# Shaping a nanobody against a BON domain-containing protein

The target is a BON domain-containing protein from Cupriavidus: METVKRLLSDSAITIKVRVELIAAKGLDSTGIKVSTNNGVVHLGGKVKNDNDHLAALKAAVSVTGVDTVDDEMQVGG

The starting nanobody, numbered sequentially rather than by an antibody scheme, is: QVQLQESGGGLVQAGGSLRLSCKASGITFSIRTMTWYRQAPGKERELVALITENGRSVTVDSVKGRFTISRDNVQNTVYLEMNNLKPEDTAVYYCNAYDSLNPKQYWGQGTQVTVSS

Folding the sequences together gives this model.
């Protein structure tokens, strides 16, 4: 049995990232799309400005079990 | 194929500084996010900092203000500048690269950082 300590499934990681995005102070997460494949969190959609872009990245990296973030978010709109 | 090679680790006293490097070689044009991780003995691997292909970077709160991630697109190298090092920063530091075209993560073999009090 593998003893590696991955405690969360991809589905659980997605849920936790979405929770962190909603909780992030000042961030409008409405346009952000989240999925997770094998520990890679995919962020897509639109954010309003550069500050929201950084806030979304920071929220995703704060979740236990995230290996990395594939950032396809676009600023604007 | 992408190969990652970390370097710059070593033994340093608390309060000191180190600069880690991670050089990517091979087919690197579709590498997007690059990330530094660390794993201390008996602990789970933890993300430390990441930098996107367009240069946006974040660091985790435990190293905020002390660590800076940067990337040199000419050298295909990512750096982690570590300042005001503390014994709790002792770990093996790993580089990770994500290839978006052939969706896959690549990991280096790690470089040891030891911070003595």
């Amino acid at each position: 049995m593998e003893t590696v300590k991955r405690l969360l499934s991809d589905s659980a990681i997605t849920i936790k990232v979405r929770v962190e995005l909603i909780a992030a102070k000042g961030l409008d997460s409405t346009g952000i799309k989240v999925s997770t494949n094998n520990g890679v969190v995919h962020l897509g959609g639109k954010v309003k400005n550069d500050n929201d872009h950084l806030a979304a990245l920071k929220a995703a990296v704060s979740v236990t079990g995230v290996d990395t973030v594939d950032d396809e978010m676009q600023v604007g709109g | 194929q992408v190969q990652l090679q970390e370097s710059g680790g070593g033994l340093v006293q608390a309060g000191g500084s180190l600069r880690l490097s991670c050089k990517a070689s091979g087919i690197t044009f579709s590498i997007r996010t690059m990330t530094w991780y660390r794993q201390a003995p008996g602990k789970e691997r933890e993300l430390v900092a990441l930098i996107t292909e367009n240069g946006r970077s974040v660091t985790v709160d435990s190293v905020k203000g002390r660590f800076t991630i940067s990337r040199d697109n000419v050298q295909n190298t990512v750096y982690l500048e570590m300042n005001n090092l503390k014994p709790e920063d002792t770990a093996v530091y790993y580089c990770n690269a994500y290839d978006s075209l052939n969706p896959k993560q690549y990991w280096g073999q790690g470089t040891q950082v030891t911070v003595s009090s």

All structures and binding effects here are computed, and only experiments could confirm them.

## The binding loops and the target's strands

Is the nanobody better, worse or about the same with Y98Q? Worse, the prediction says. Y98, in the CDR3 loop, rests against V40, T68 and D70 on the target's strands. Glutamine lacks that broad aromatic face, a likely reason the design finds no reliable binding position. The parent sequence, meaning the best design so far, stays unchanged.

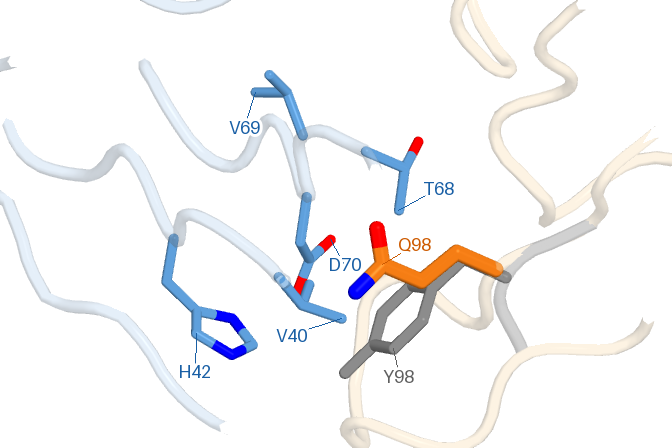
Y98Q overlaid on the parent's pose near target V40, T68 and D70, with the old side chain gray, the new one orange and target residues blue. These views use one predicted model apiece and draw its polar contacts as dashes; the description keeps to bonds found in a majority of the models.

Are T33V, T35F and T52R favourable together? No, they are predicted to be very unfavourable. In CDR1, T33 hydrogen-bonds to the target's V69 backbone and T35 to its T68, while T52 in CDR2 touches target L57 and D71. The swaps remove hydroxyls and add bulk, but with the resulting complex uncertain, none can be blamed alone.

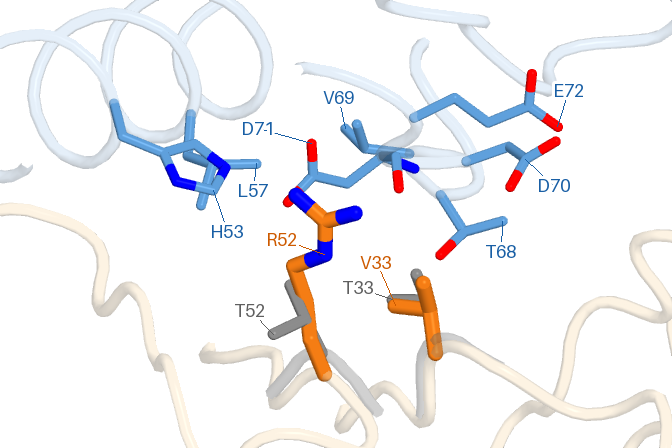
T52R and T33V overlaid on the parent's pose near target L57, V69 and D71.

Would R32K with S57A disrupt binding? No, modelled binding improves, and both swaps enter the parent sequence. Lysine keeps arginine's positive charge and its salt bridges to target D70 and E72, while packing shifts from E72 to D70. Binder position 57 only grazes target L54 either way, so the contacts don't clearly explain the gain.

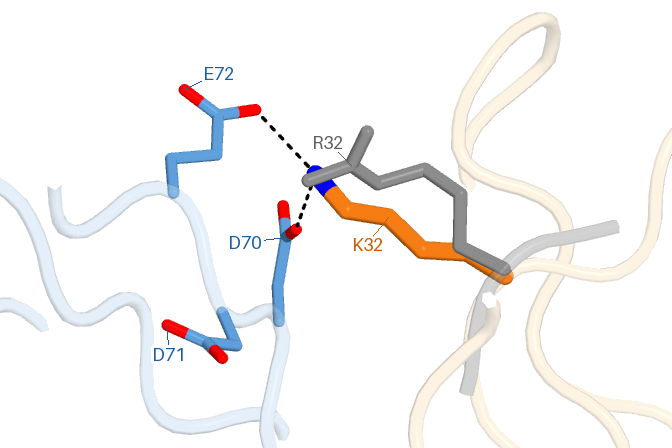
R32K beside target D70, D71 and E72.

What should we expect from V58S with Y98E? Probably much weaker binding. V58 in CDR2 lies against L57, K58 and V61 of the target's helix, and serine offers less nonpolar surface there. Glutamate replaces the Y98 ring with a negative charge near target D70. Either could explain why no convincing complex emerges.

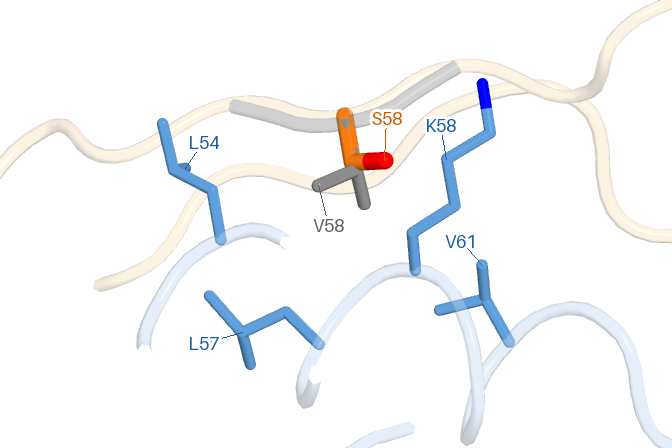
V58S overlaid on the parent's pose near target L57, K58 and V61.

Does Y98N raise affinity, lower it or leave it alone? It lowers predicted affinity sharply. Asparagine is probably too short and polar to cover target V40, T68 and D70 as tyrosine does, and the nanobody's placement becomes uncertain.

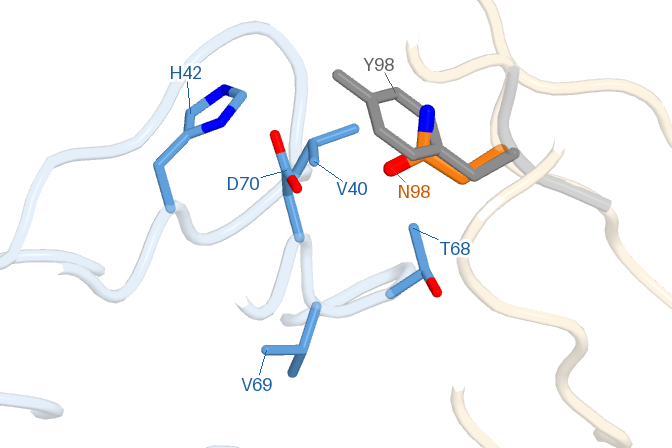
Y98N overlaid on the parent's pose near target V40, T68 and D70.

Is T33F a win, a loss or a tie? A heavy predicted loss, with no dependable fit. Phenylalanine has no hydroxyl to offer the target's V69 backbone, and its ring may crowd a spot where threonine sits close enough to hydrogen-bond.

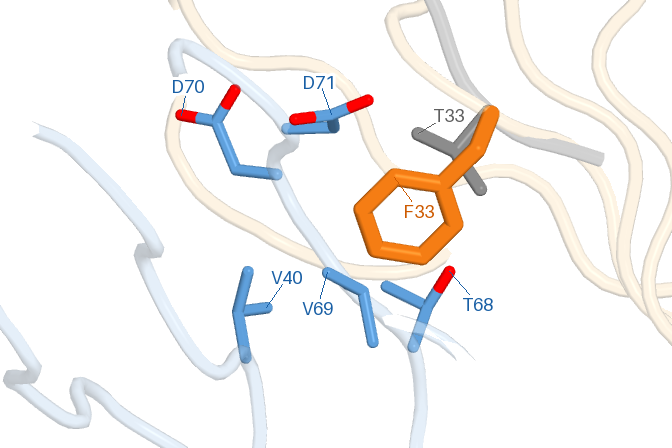
T33F overlaid on the parent's pose near target T68, V69 and D70.

Could Y98T be a favourable change? No, it is computed to be strongly unfavourable, and its new contacts cannot be trusted. Threonine keeps a hydroxyl but loses the ring, suggesting that a hydroxyl alone cannot replace tyrosine's reach across target V40, T68 and D70.

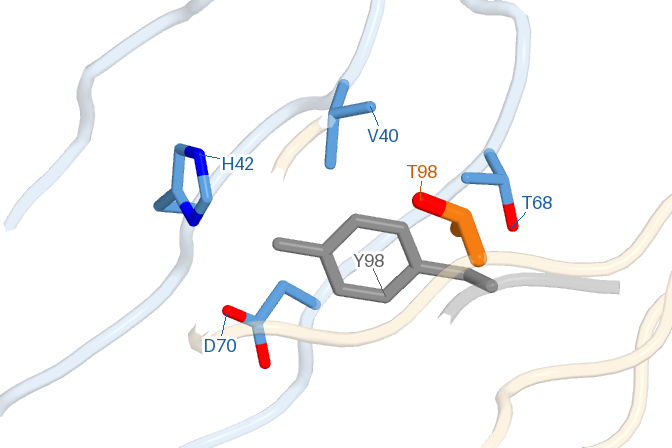
Y98T overlaid on the parent's pose near target V40, T68 and D70.

## CDR2 and the target's helix

Would L50Y disturb binding? Yes, severely in the model, leaving no well-defined complex. L50 in CDR2 nestles against target V61, T68 and V69, where helix meets strand. Tyrosine may be too long and polar for this largely hydrophobic junction.

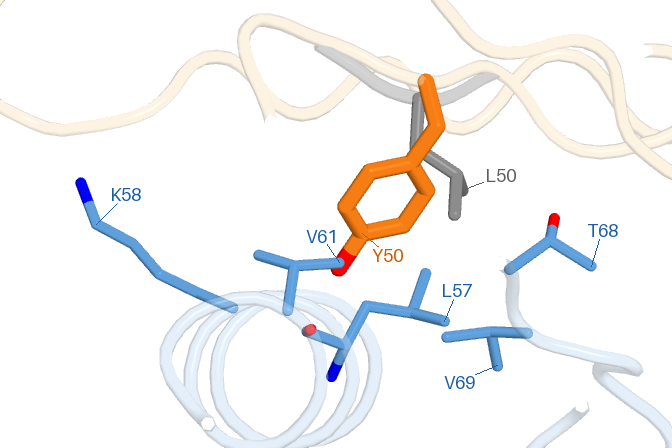
L50Y overlaid on the parent's pose near target V61, T68 and V69.

What might R56Y do against the target? Expect stronger binding, and this swap joins the parent sequence. R56 forms a salt bridge with target D50, hydrogen-bonds to H53, and leans on H53 and L57. Tyrosine hydrogen-bonds to the target's D50 and H53 while lying across D50, H53, L54 and L57. That wider coverage of the helix plausibly outweighs the lost charge pair. Elsewhere, binder R45 loses its salt bridge to target D67, and binder K64 no longer sits near the like-charged target K58.

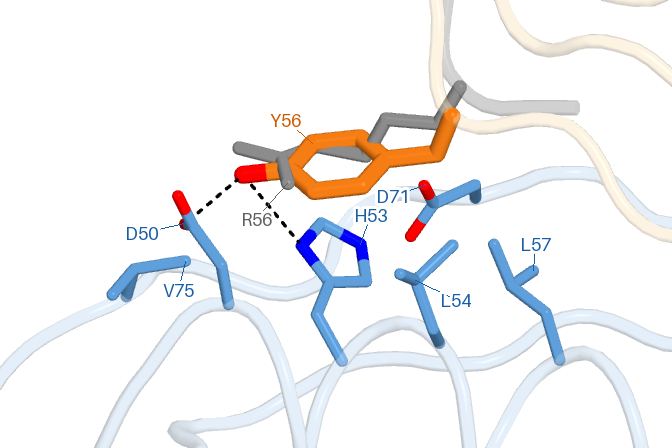
R56Y beside target D50, H53, L54 and L57.

Do T33S, Y56R and Y98W together enhance, reduce or preserve affinity? They greatly reduce predicted affinity. Serine keeps the bond to the target's V69 backbone and adds one to T68, but stops packing against V69. Arginine pairs with target D50 again, and tryptophan covers the same residues as Y98. Binder K32 also loses its salt bridges, and Q105 its contact with target T68, so the cost may be spread across the interface.

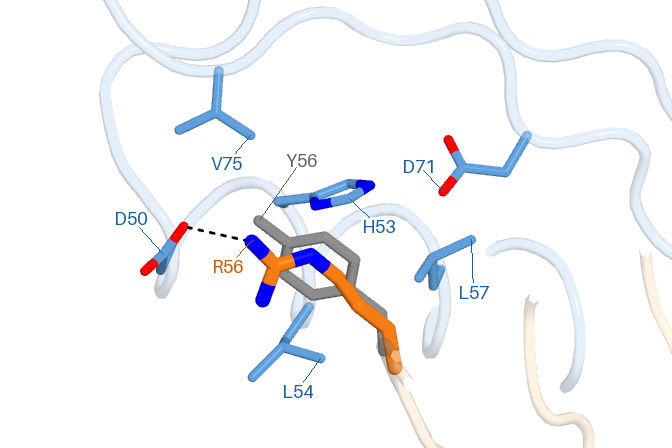
Y56R beside target D50, H53, L54 and L57.

Is Y56F with T59V better, worse or level? Worse, by prediction. Phenylalanine still touches target D50, H53 and L54, but loses tyrosine's hydrogen bonds and the L57 contact. T59 has a backbone hydrogen bond to target K58, which valine merely brushes. The tyrosine hydroxyl looks useful, although this pair doesn't isolate it.

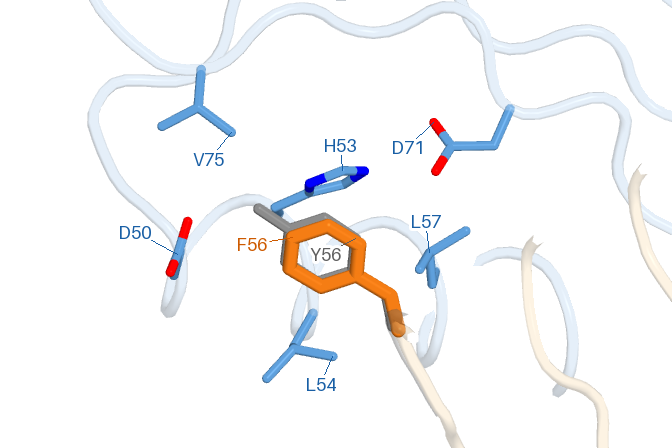
Y56F beside target D50, H53, L54 and L57.

## Around the rim and across the interface

Is the combination of F29D, E53K and K104V favourable? Yes, predicted binding improves, and all three pass into the parent sequence. None of these loop positions holds a steady target contact before or after. Binder R45 regains its salt bridge to target D67 while Q105 slips off target T68. The effect may be indirect, and the contacts don't reveal which swap matters.

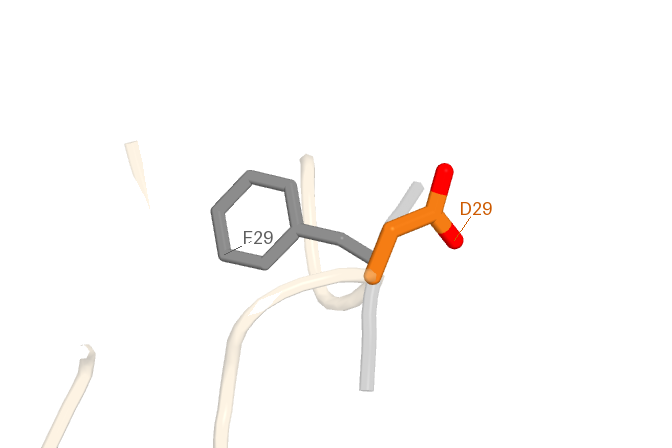
F29D, with no target residue near enough to draw.

Would Y98W alone disrupt binding? Yes, computed binding weakens. Tryptophan meets target V40, T68 and D70 just as tyrosine does, so local contacts don't explain the drop. Binder K64 does come close to target K58, which could add repulsion between positive charges.

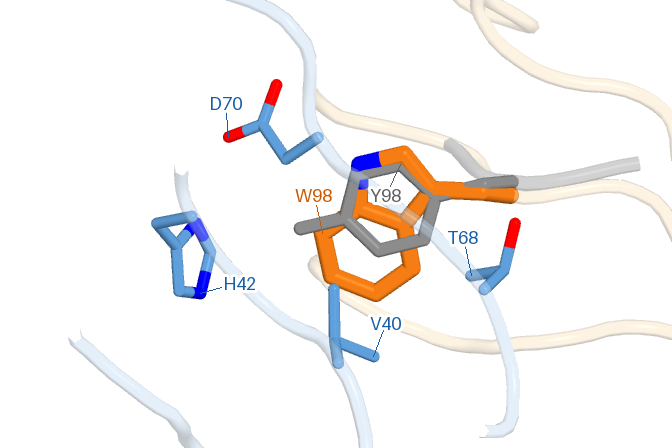
Y98W beside target V40, T68 and D70.

What would follow from A57L with V58D? Expect far weaker binding, with no clear docking position. A57 only skims target L54, whereas V58 presses against the target's L57, K58 and V61. Burying aspartate there is probably costly despite the nearby lysine, though the added leucine could contribute too.

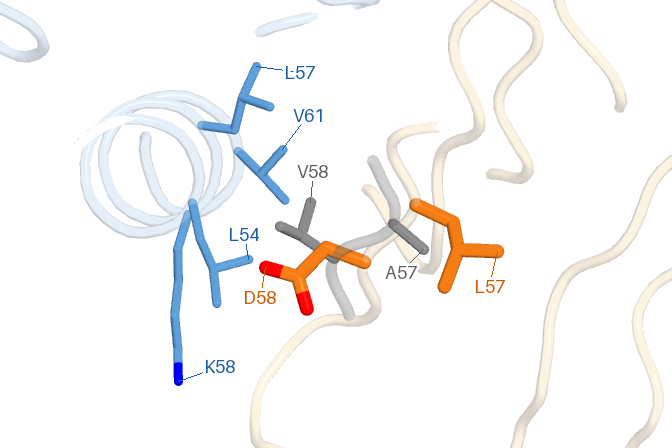
V58D and A57L beside target L54, L57, K58 and V61.

## CDR1, CDR3 and their neighbours

Is Y98D with S100E helpful, harmful or neutral for affinity? Very harmful in the prediction, which cannot place the nanobody reliably. S100 has no lasting target contact to lose, but Y98 gives up its ring against target V40, T68 and D70. Extra negative charge may also suit these acidic strands poorly.

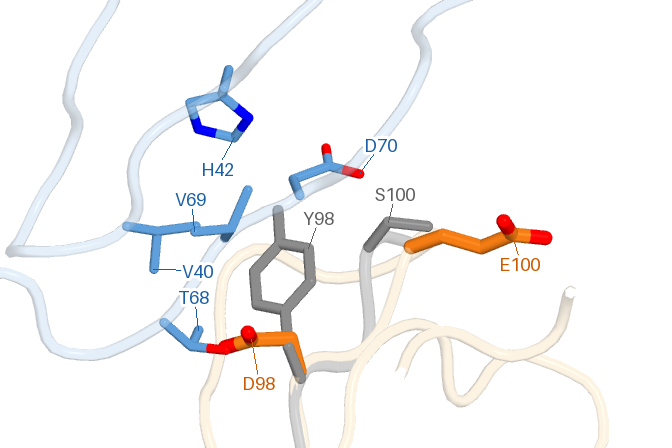
Y98D and S100E overlaid on the parent's pose near target V40, T68 and D70.

Does T33N come out ahead, behind or even? Far behind in modelled binding. Asparagine keeps the hydrogen bond to the target's V69 backbone. However, the salt bridges from binder K32 to target D70 and binder R45 to target D67 disappear, and binder T52 leaves target L57. The longer side chain may preserve its own bond by nudging the nanobody out of place.

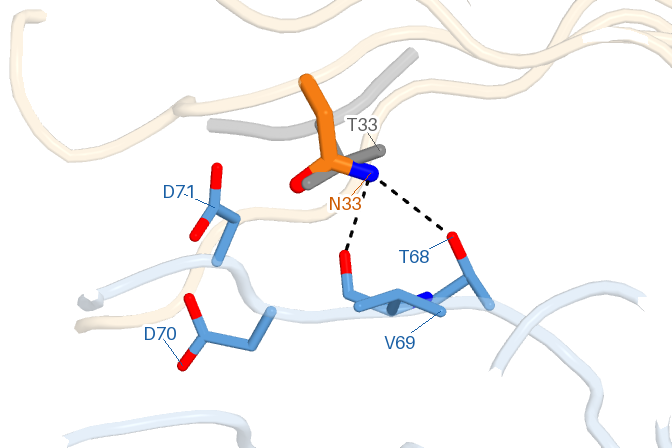
T33N beside target T68, V69 and D70.

Would K32R, Y56R and Y98W make a favourable set? No, a strongly unfavourable one by prediction. R32 retains the salt bridges to target D70 and E72, R56 trades tyrosine's packing against target D50 for a salt bridge, and W98 additionally reaches target H42. Meanwhile, target K58 loses its bond to binder T59 and has binder K64 nearby. The loss fits the earlier single swaps, which favour tyrosine at both 56 and 98.

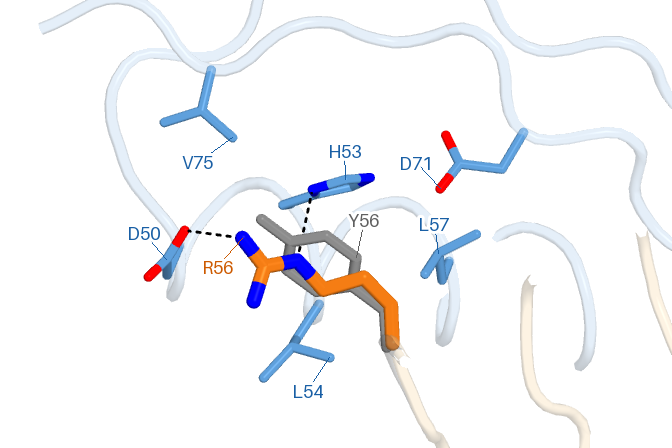
Y56R beside target D50, H53, L54 and L57.

Would K32R, A57T and Y98W disrupt binding? Yes, predicted binding falls steeply. R32 keeps the salt bridges and adds packing against target E72, T57 scarcely reaches target L54, like alanine, and W98 extends to target H42. Binder T33 even gains packing against target V69, and Y56 a hydrogen bond to target H53. These contacts don't explain the loss, a reminder that added contacts need not improve a design.

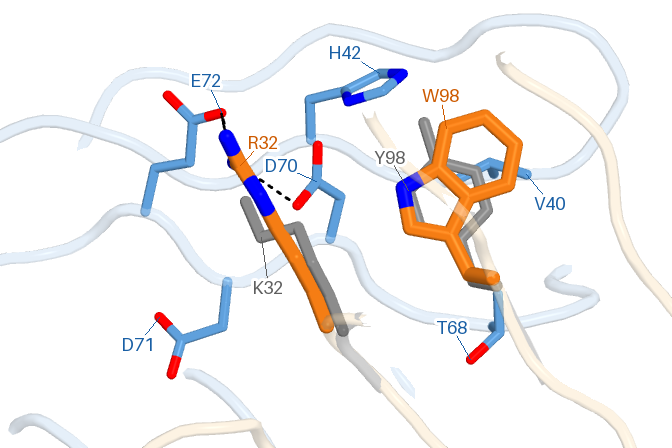
Y98W and K32R beside target V40, H42, D70 and E72.

## What this target wants from a binder

The best design carries F29D, R32K, E53K, R56Y, S57A and K104V. It is predicted to bind far better than the starting nanobody, with moderate confidence in its modelled interface.

Its sequence is: QVQLQESGGGLVQAGGSLRLSCKASGITDSIKTMTWYRQAPGKERELVALITKNGYAVTVDSVKGRFTISRDNVQNTVYLEMNNLKPEDTAVYYCNAYDSLNPVQYWGQGTQVTVSS

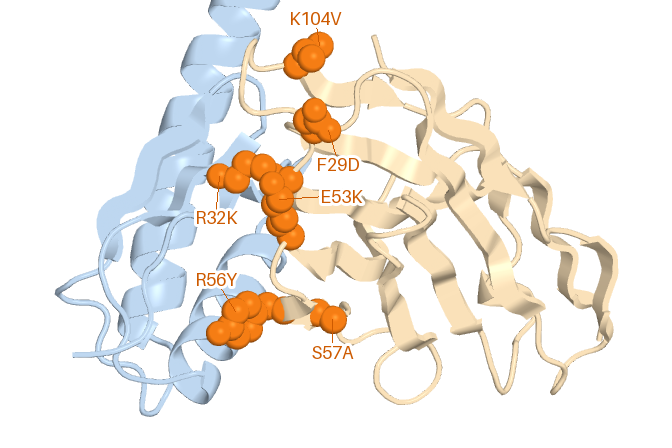
The final complex, with the target pale blue, the binder pale orange and side chains that differ from the start as orange spheres.

Along the target's strands, the predictions favour tyrosine at binder position 98 over every alternative tried, and a small hydrogen-bonding threonine at 33. Binder K32 supplies positive charge to target D70 and E72, as R45 does to target D67. The nanobody's T35, Y37 and Q105 add hydrogen bonds, though no design varies them individually.

Along the helix, the predictions favour tyrosine at binder position 56, combining a ring with a hydrogen bond to target D50, and compact hydrophobic side chains at 50 and 58. Binder L47 and T52 add packing, while T59 and D61 engage target K58.

The predictions argue against replacing Y98, even with tryptophan, and against enlarging T33 or L50. They also disfavour polar residues at binder position 58, although that evidence comes only from combined swaps.